# Fitting a minibinder to a BON domain-containing protein

How does a binder grip a helical surface where small alanines and glycines lie among long, charged side chains? It must cover nonpolar patches while leaving charges paired or in water. That is the problem posed by this target, a BON domain-containing protein from unclassified Betaproteobacteria.

Target sequence: MKTMLVVLSLLTALPAFAEEDRMSMEQAKEKAKHAGVEAKRATKNAALTGKVKSALAADVGLKTVKIDVDSAEGVVTLKGNVDSQDTSRRAAATAKKVSGVTEVRNELHAKN

Starting design, an 82-residue minibinder with three helices: NNRRRRRRLLRRTRRLIRLAERNPDFAPAVVPIVNFVAEVVAANGGDPELQDFLFDFLENMIEEVRKEIEEAEEERRRRRSQ

This is the structural model for those sequences.
Amino acid sequence: MKTMLVVLSLLTALPAFAEEDRMSMEQAKEKAKHAGVEAKRATKNAALTGKVKSALAADVGLKTVKIDVDSAEGVVTLKGNVDSQDTSRRAAATAKKVSGVTEVRNELHAKN
Amino acid sequence: NNRRRRRRLLRRTRRLIRLAERNPDFAPAVVPIVNFVAEVVAANGGDPELQDFLFDFLENMIEEVRKEIEEAEEERRRRRSQ
Repeated sequence: MKTMLVVLSLLTALPAFAEEDRMSMEQAKEKAKHAGVEAKRATKNAALTGKVKSALAADVGLKTVKIDVDSAEGVVTLKGNVDSQDTSRRAAATAKKVSGVTEVRNELHAKN
Repeated sequence: NNRRRRRRLLRRTRRLIRLAERNPDFAPAVVPIVNFVAEVVAANGGDPELQDFLFDFLENMIEEVRKEIEEAEEERRRRRSQ
């Protein structure tokens, strides 16, 4: 929400400054290449995160557990507090089964 | 027409922002796209060639994000039915 408000404000305010700083077509293409690569990587990471979250939500043993999921390049990081080491191992095993996951970094903190 | 081009850019940018609002996990994918568009508009807001380039870029990026969202939704539905 706040990120979208800031972006929207920038789009409405920025034309006032455009006349003094010109960008060439070549510079725009280079920046577009970098932005495109970043966006594609983030899109695939987001898709994997969503798949892992769905798998954890579907697991009966994990329904009441709040697990934060972050993904980067096939590496899934699980964060949060769980009630036992068994729950922690179950979460990691469930995440590992998801298509596209190559590694699970289990950062869950178990009480016992 | 620069005014028409600008309206098209704003419409596509809003569509991309709405995709991120409806699909929060994809917000990190949308931010670099919108930041880039804002940067080019700020630097050369009146150049019709750059505006056309931005529109094509936005269109391609919107389609890529939409495809990944749809694939994630299909995966979710498949998992629920099993």

All structures and binding effects here are computed predictions, not measurements. Each variant adds one binder mutation to the best design so far and is compared with that design.

## Around target Thr43 and Lys53

Q: Is the p.Phe26Arg variant predicted to be the better binder?

A: No, it is predicted to be far worse. In binder helix 2, Phe26 covers target Thr43, Ala46 and Ala47; with arginine, no reliable pose emerges. This largely nonpolar patch probably suits a ring much better than a charge that needs water.

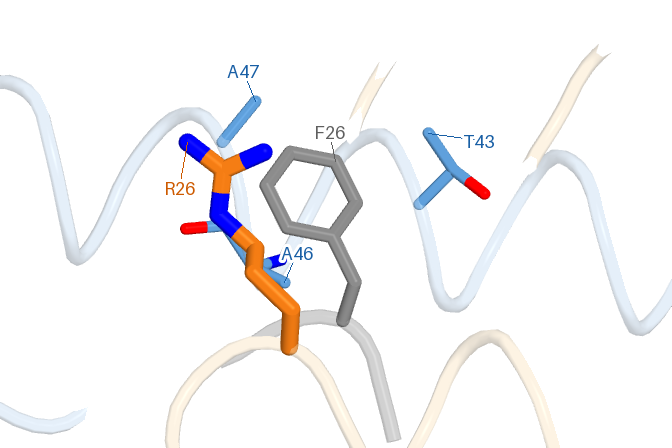
The p.Phe26Arg site beside target Thr43, Ala46 and Ala47, with the old side chain gray, the new one orange and target residues blue, as in all close-ups. Throughout, dashed lines are the polar contacts of just the one model drawn; the text goes by what most predictions agree on, which may be fewer bonds.

Q: If p.Asp25Ser is made, would you expect a stronger or weaker binder?

A: Weaker, by prediction. Asp25, in binder helix 2, forms a salt bridge with target Lys53, whereas neutral serine only grazes target Ala46. Binder Leu10 gains contact with target Leu11, but that apparently cannot repay the lost charge pair.

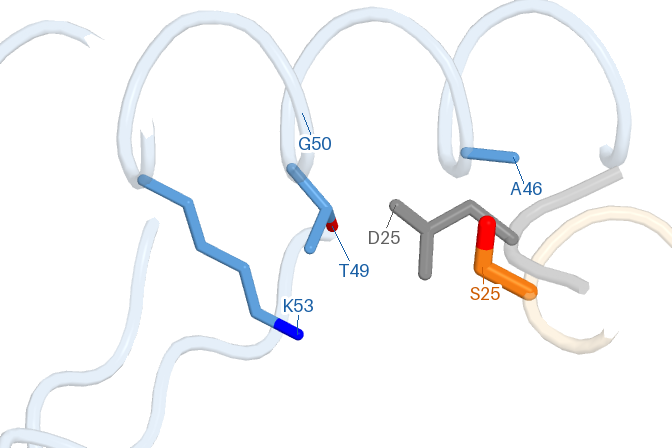
The p.Asp25Ser site with target Ala46, Thr49, Gly50 and Lys53.

Q: What is the predicted effect of p.Val65Phe on binding?

A: Decline. Valine and phenylalanine alike only brush target Thr43 from binder helix 3, so the ring adds bulk without useful packing. The contacts do not explain the loss. The starting design remains the best so far.

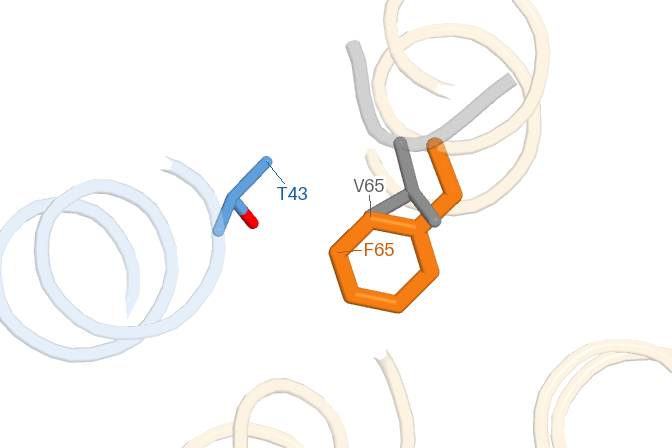
The p.Val65Phe site with target Thr43.

## Binder helix 2 and its neighbors

Q: Does p.Pro32Leu leave predicted binding intact?

A: Yes, and it improves it, so Leu32 is carried forward. Proline lies against target Glu38 and Ala39, while leucine keeps only Glu38. Elsewhere, binder Leu10 and Met61 gain target Leu11 and Gly36, and binder Glu75 pairs with target Lys51, though binder Glu39 leaves target Met23. Leucine restores a backbone hydrogen bond donor, which may steady helix 2 at a size the site can accept.

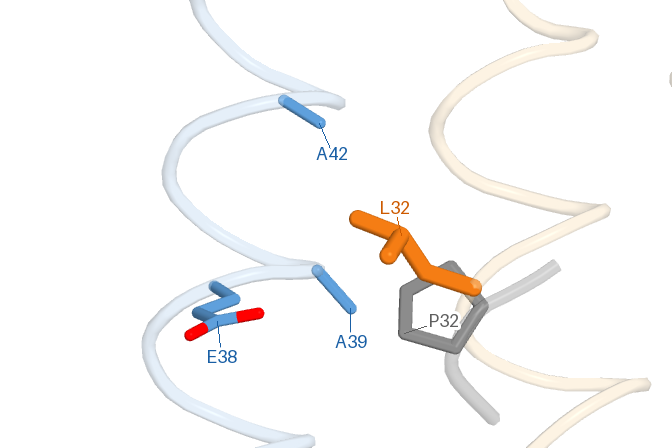
The p.Pro32Leu site with target Glu38, Ala39 and Ala42.

Q: Does p.Ala42Pro give a better predicted binder?

A: No, a far worse one. Neither residue has a lasting target contact, yet the pose shifts, and binder Ile33 and Ala43 lose target Ala39 and Met23. Proline probably distorts the end of helix 2, displacing the neighbors that do the packing.

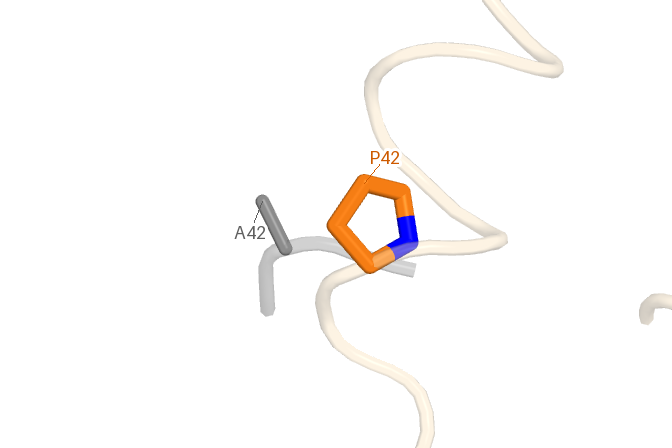
The p.Ala42Pro site, with the old binder laid onto the new pose and no target residue near enough to draw.

Q: With p.Phe57Ile, is the modelled binder stronger or weaker?

A: Much weaker. From neighboring helix 3, binder Phe57 rests on target Ala32 and Gly36; the isoleucine variant has no dependable pose. Such small residues leave a shallow hollow that a broad ring can cover and a shorter, branched side chain probably cannot.

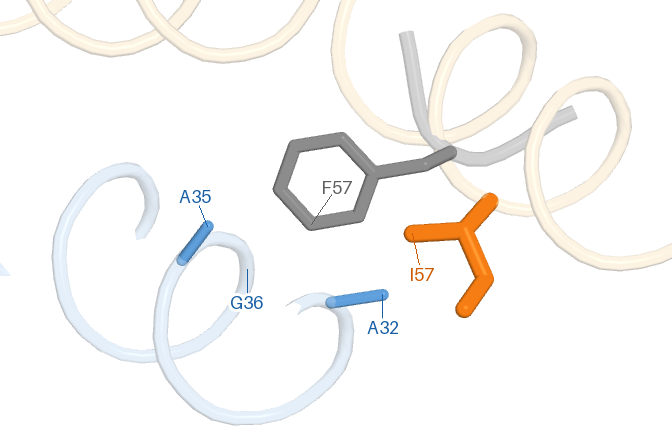
The p.Phe57Ile site with target Ala32, Ala35 and Gly36.

Q: What verdict describes the predicted effect of p.Phe26Arg, now made alongside Leu32?

A: Decline, and a steep one. Removing the ring from target Thr43, Ala46 and Ala47 again leaves no credible pose. The gain from binder Leu32 does not appear to offset a charge on this patch.

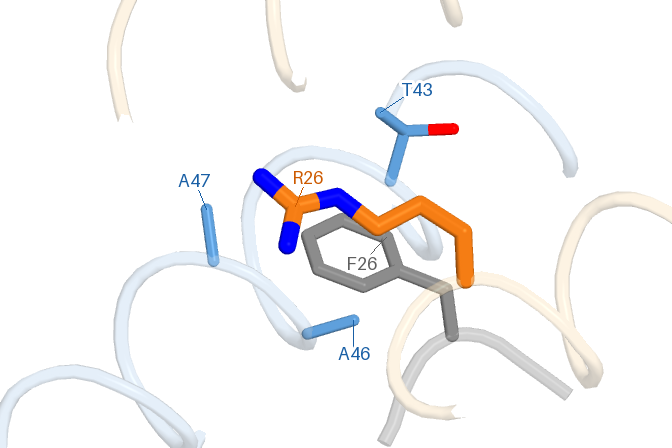
The p.Phe26Arg site in the Leu32 design, with target Thr43, Ala46 and Ala47.

Q: Is binding expected to stay intact with p.Gly45Arg?

A: No, it is predicted to suffer badly. Neither residue holds a target contact from the loop after binder helix 2, but the pose moves, and binder Ile33 and Phe36 lose target Ala39 and Lys31. Glycine can adopt backbone angles that other residues resist, and this turn may need them.

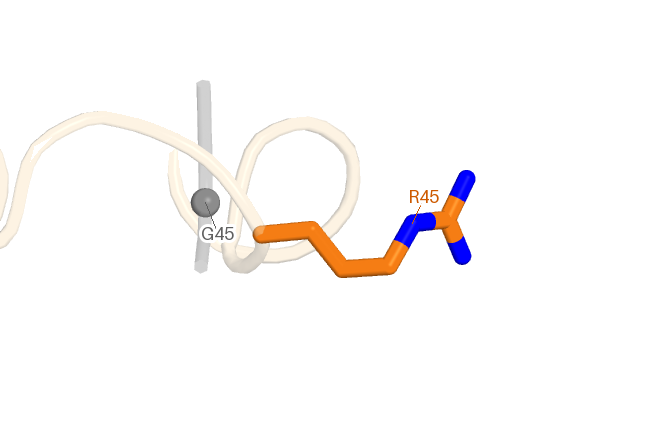
The p.Gly45Arg site, with the old binder laid onto the new pose and no target residue in range.

## The target's Met23 loop

Q: Is p.Leu50Phe predicted to make the better binder?

A: Yes, and Phe50 joins Leu32 in the best design so far. In binder helix 3, leucine reaches only target Met25, while phenylalanine spreads across Met23, Ser24, Met25 and Ala28. Flexible methionines mold well around aromatic rings, and the broader packing plausibly outweighs the loss of the salt bridge between binder Glu75 and target Lys51.

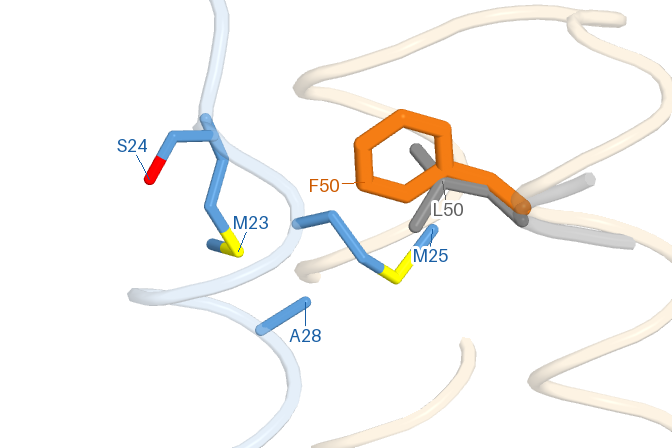
The p.Leu50Phe site with target Met23, Ser24, Met25 and Ala28.

Q: Would p.Ala43Trp strengthen or weaken predicted binding?

A: Weaken it greatly. Binder Ala43, near the end of helix 2, already sits against target Met23, and with tryptophan no trustworthy pose is found. The likely reason is that this close approach leaves no room for a double ring.

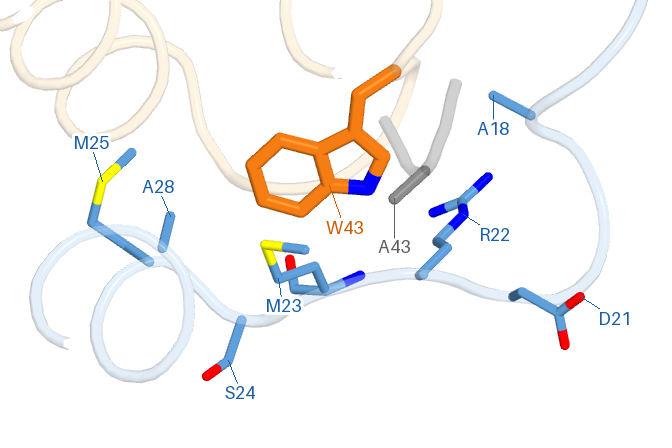
The p.Ala43Trp variant laid onto the earlier design's pose, with target residues including Asp21, Arg22, Met23 and Met25.

## Binder helix 3 facing target Thr43 to Gly50

Q: What does p.Ala72Val do to computed binding?

A: Improvement, and Val72 is kept. Alanine makes no consistent target contact, but valine reaches target Ala47 and Gly50. Its two extra methyl groups seem to fill the gap above these small residues. Farther away, binder Ile17 and Ala38 pick up target Val7 and Leu10, which may also help.

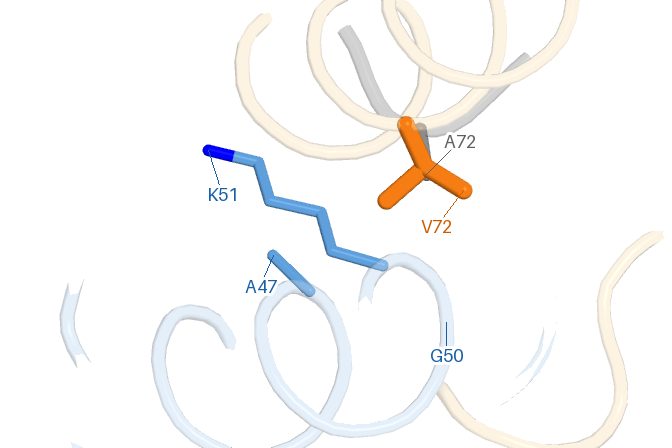
The p.Ala72Val site with target Ala47, Gly50 and Lys51.

Q: Does predicted binding survive p.Val65Tyr intact?

A: No, it is severely impaired. Tyrosine, like valine, merely skims target Thr43, while binder Phe50 and Ala38 lose target Met23 and Leu10. Both aromatics tried here fare worse than valine, suggesting that bulk disturbs nearby packing, although the local contact cannot show how.

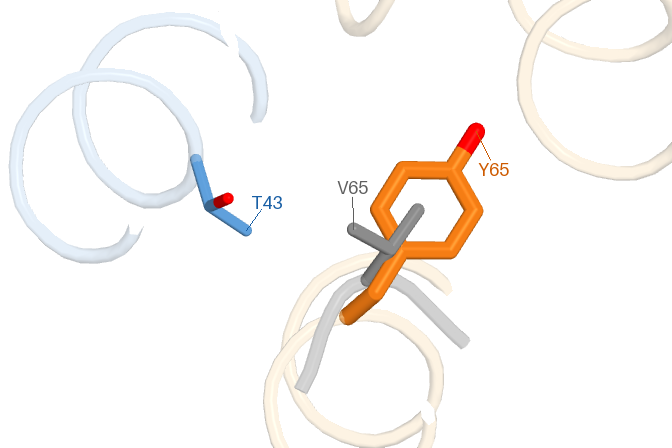
The p.Val65Tyr site with target Thr43.

Q: Is the p.Glu68Met variant the better binder in the model?

A: No, it is predicted to be far worse. Binder Glu68 lies along target Thr43 and Ala47 and forms a salt bridge with target Lys44. Methionine keeps the packing but cannot pair with lysine, so shape alone seems insufficient. Distant contacts with target Met23 also go, including the hydrogen bond from binder Asn44 to its backbone.

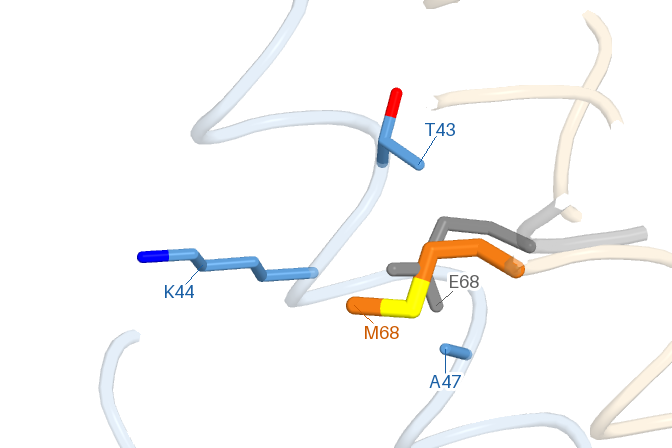
The p.Glu68Met site with target Thr43, Lys44 and Ala47.

## Along the target from Glu38 to Ala58

Q: If p.Leu32Phe is made, is the predicted binder stronger or weaker?

A: Weaker. The ring trades leucine's contact with target Glu38 for target Val7 and Ala39. The pose shifts, and binder Leu10, Ile17 and Ala29 lose target Leu11, Val7 and Thr43. Since leucine outperforms both proline and phenylalanine, the position seems to favor a helix-forming residue of moderate size.

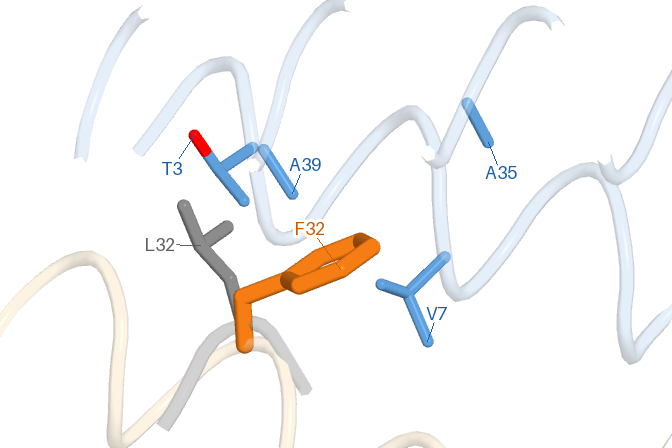
The p.Leu32Phe site, with the old binder laid onto the new pose, beside target Thr3, Val7, Ala35 and Ala39.

Q: Which verdict sums up the predicted binding effect of p.Glu71Trp?

A: Decline, by a wide margin. Glu71, in binder helix 3, forms a salt bridge with target Lys51, and the tryptophan variant yields no convincing pose. Lost charge pairing, added bulk or both could be responsible.

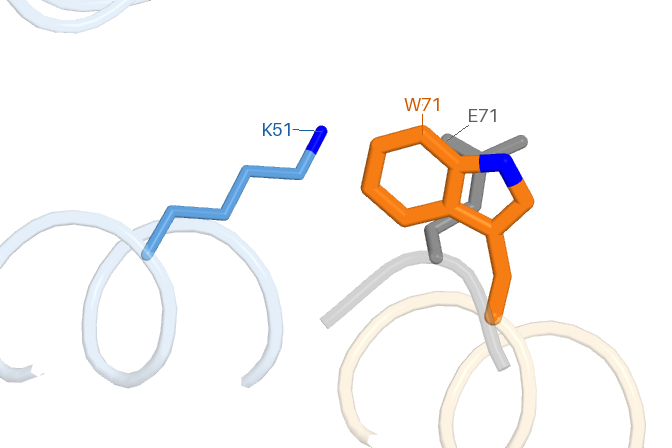
The p.Glu71Trp variant laid onto the earlier design's pose, with target Lys51.

Q: Does p.Arg79Ala leave modelled binding intact?

A: Yes, essentially untouched. Near the tip of binder helix 3, arginine lies across target Ser54, Ala55 and Ala58, which alanine hardly reaches. This peripheral packing apparently contributes little. With no predicted gain, Arg79 stays.

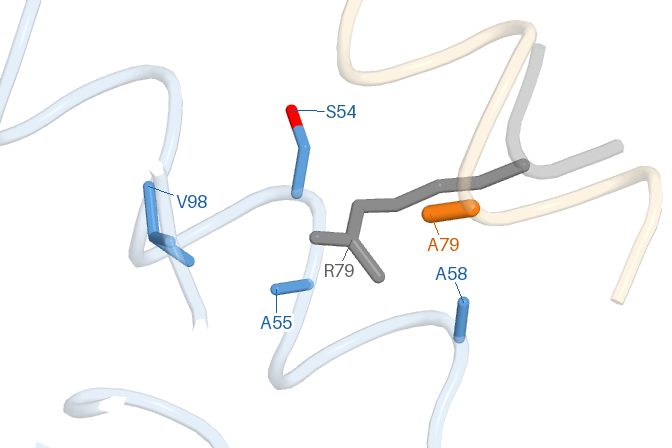
The p.Arg79Ala site with target Ser54, Ala55, Ala58 and Val98.

Q: Is p.Glu68Asp predicted to give the better binder?

A: No, a far worse one. Aspartate keeps the charge but is one methylene shorter, retaining target Thr43 while losing Ala47 and the salt bridge to Lys44. The pose also shifts. Together with the methionine variant, this suggests that binder position 68 needs both charge and reach.

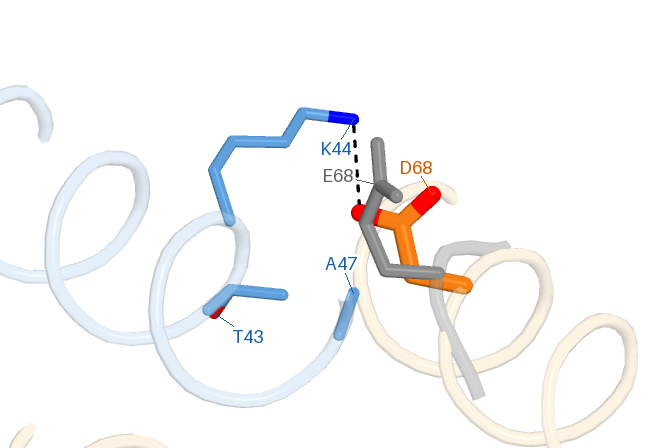
The p.Glu68Asp site with target Thr43, Lys44 and Ala47.

## What this target wants from a binder

The best design overall combines p.Pro32Leu, p.Leu50Phe and p.Ala72Val. It is predicted to bind far better than the start, and its interface is modelled with confidence.

Final design: NNRRRRRRLLRRTRRLIRLAERNPDFAPAVVLIVNFVAEVVAANGGDPEFQDFLFDFLENMIEEVRKEIEEVEEERRRRRSQ

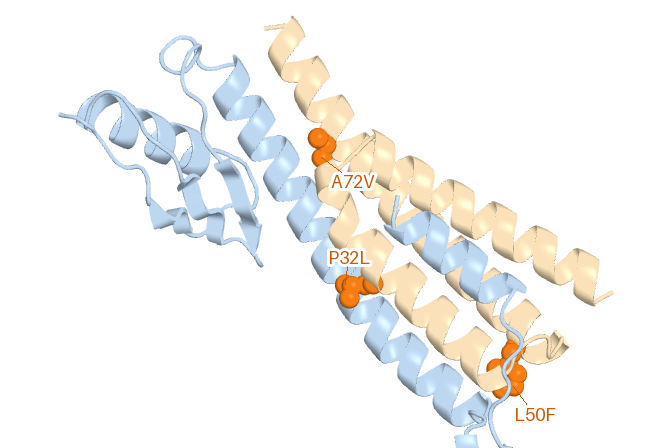
The whole final complex, with the target pale blue, the binder pale orange and side chains that differ from the start as orange spheres.

The predictions favor aromatic rings over the target's small residues and methionines: binder Phe26 on target Thr43, Ala46 and Ala47, binder Phe57 on target Ala32 and Gly36, and binder Phe50 on the Met23 loop. Binder Phe36 and Phe53 pack in the same region but are untested. Elsewhere, modest nonpolar side chains fare best, namely binder Leu32, Ala43, Val65 and Val72.

The predictions also favor acids that reach the target's lysines: binder Asp25 for Lys53, Glu68 for Lys44 and Glu71 for Lys51. Binder position 79 appears more forgiving.

On this computed evidence, avoid a positive charge at binder position 26, a smaller branched residue at 57, large rings at 32, 43, 65 or 71, and any loss of charge or length at 68. Keep proline out of helix 2 at positions 32 and 42, and keep Gly45 in the turn, since even residues that miss the target can help position those that touch it.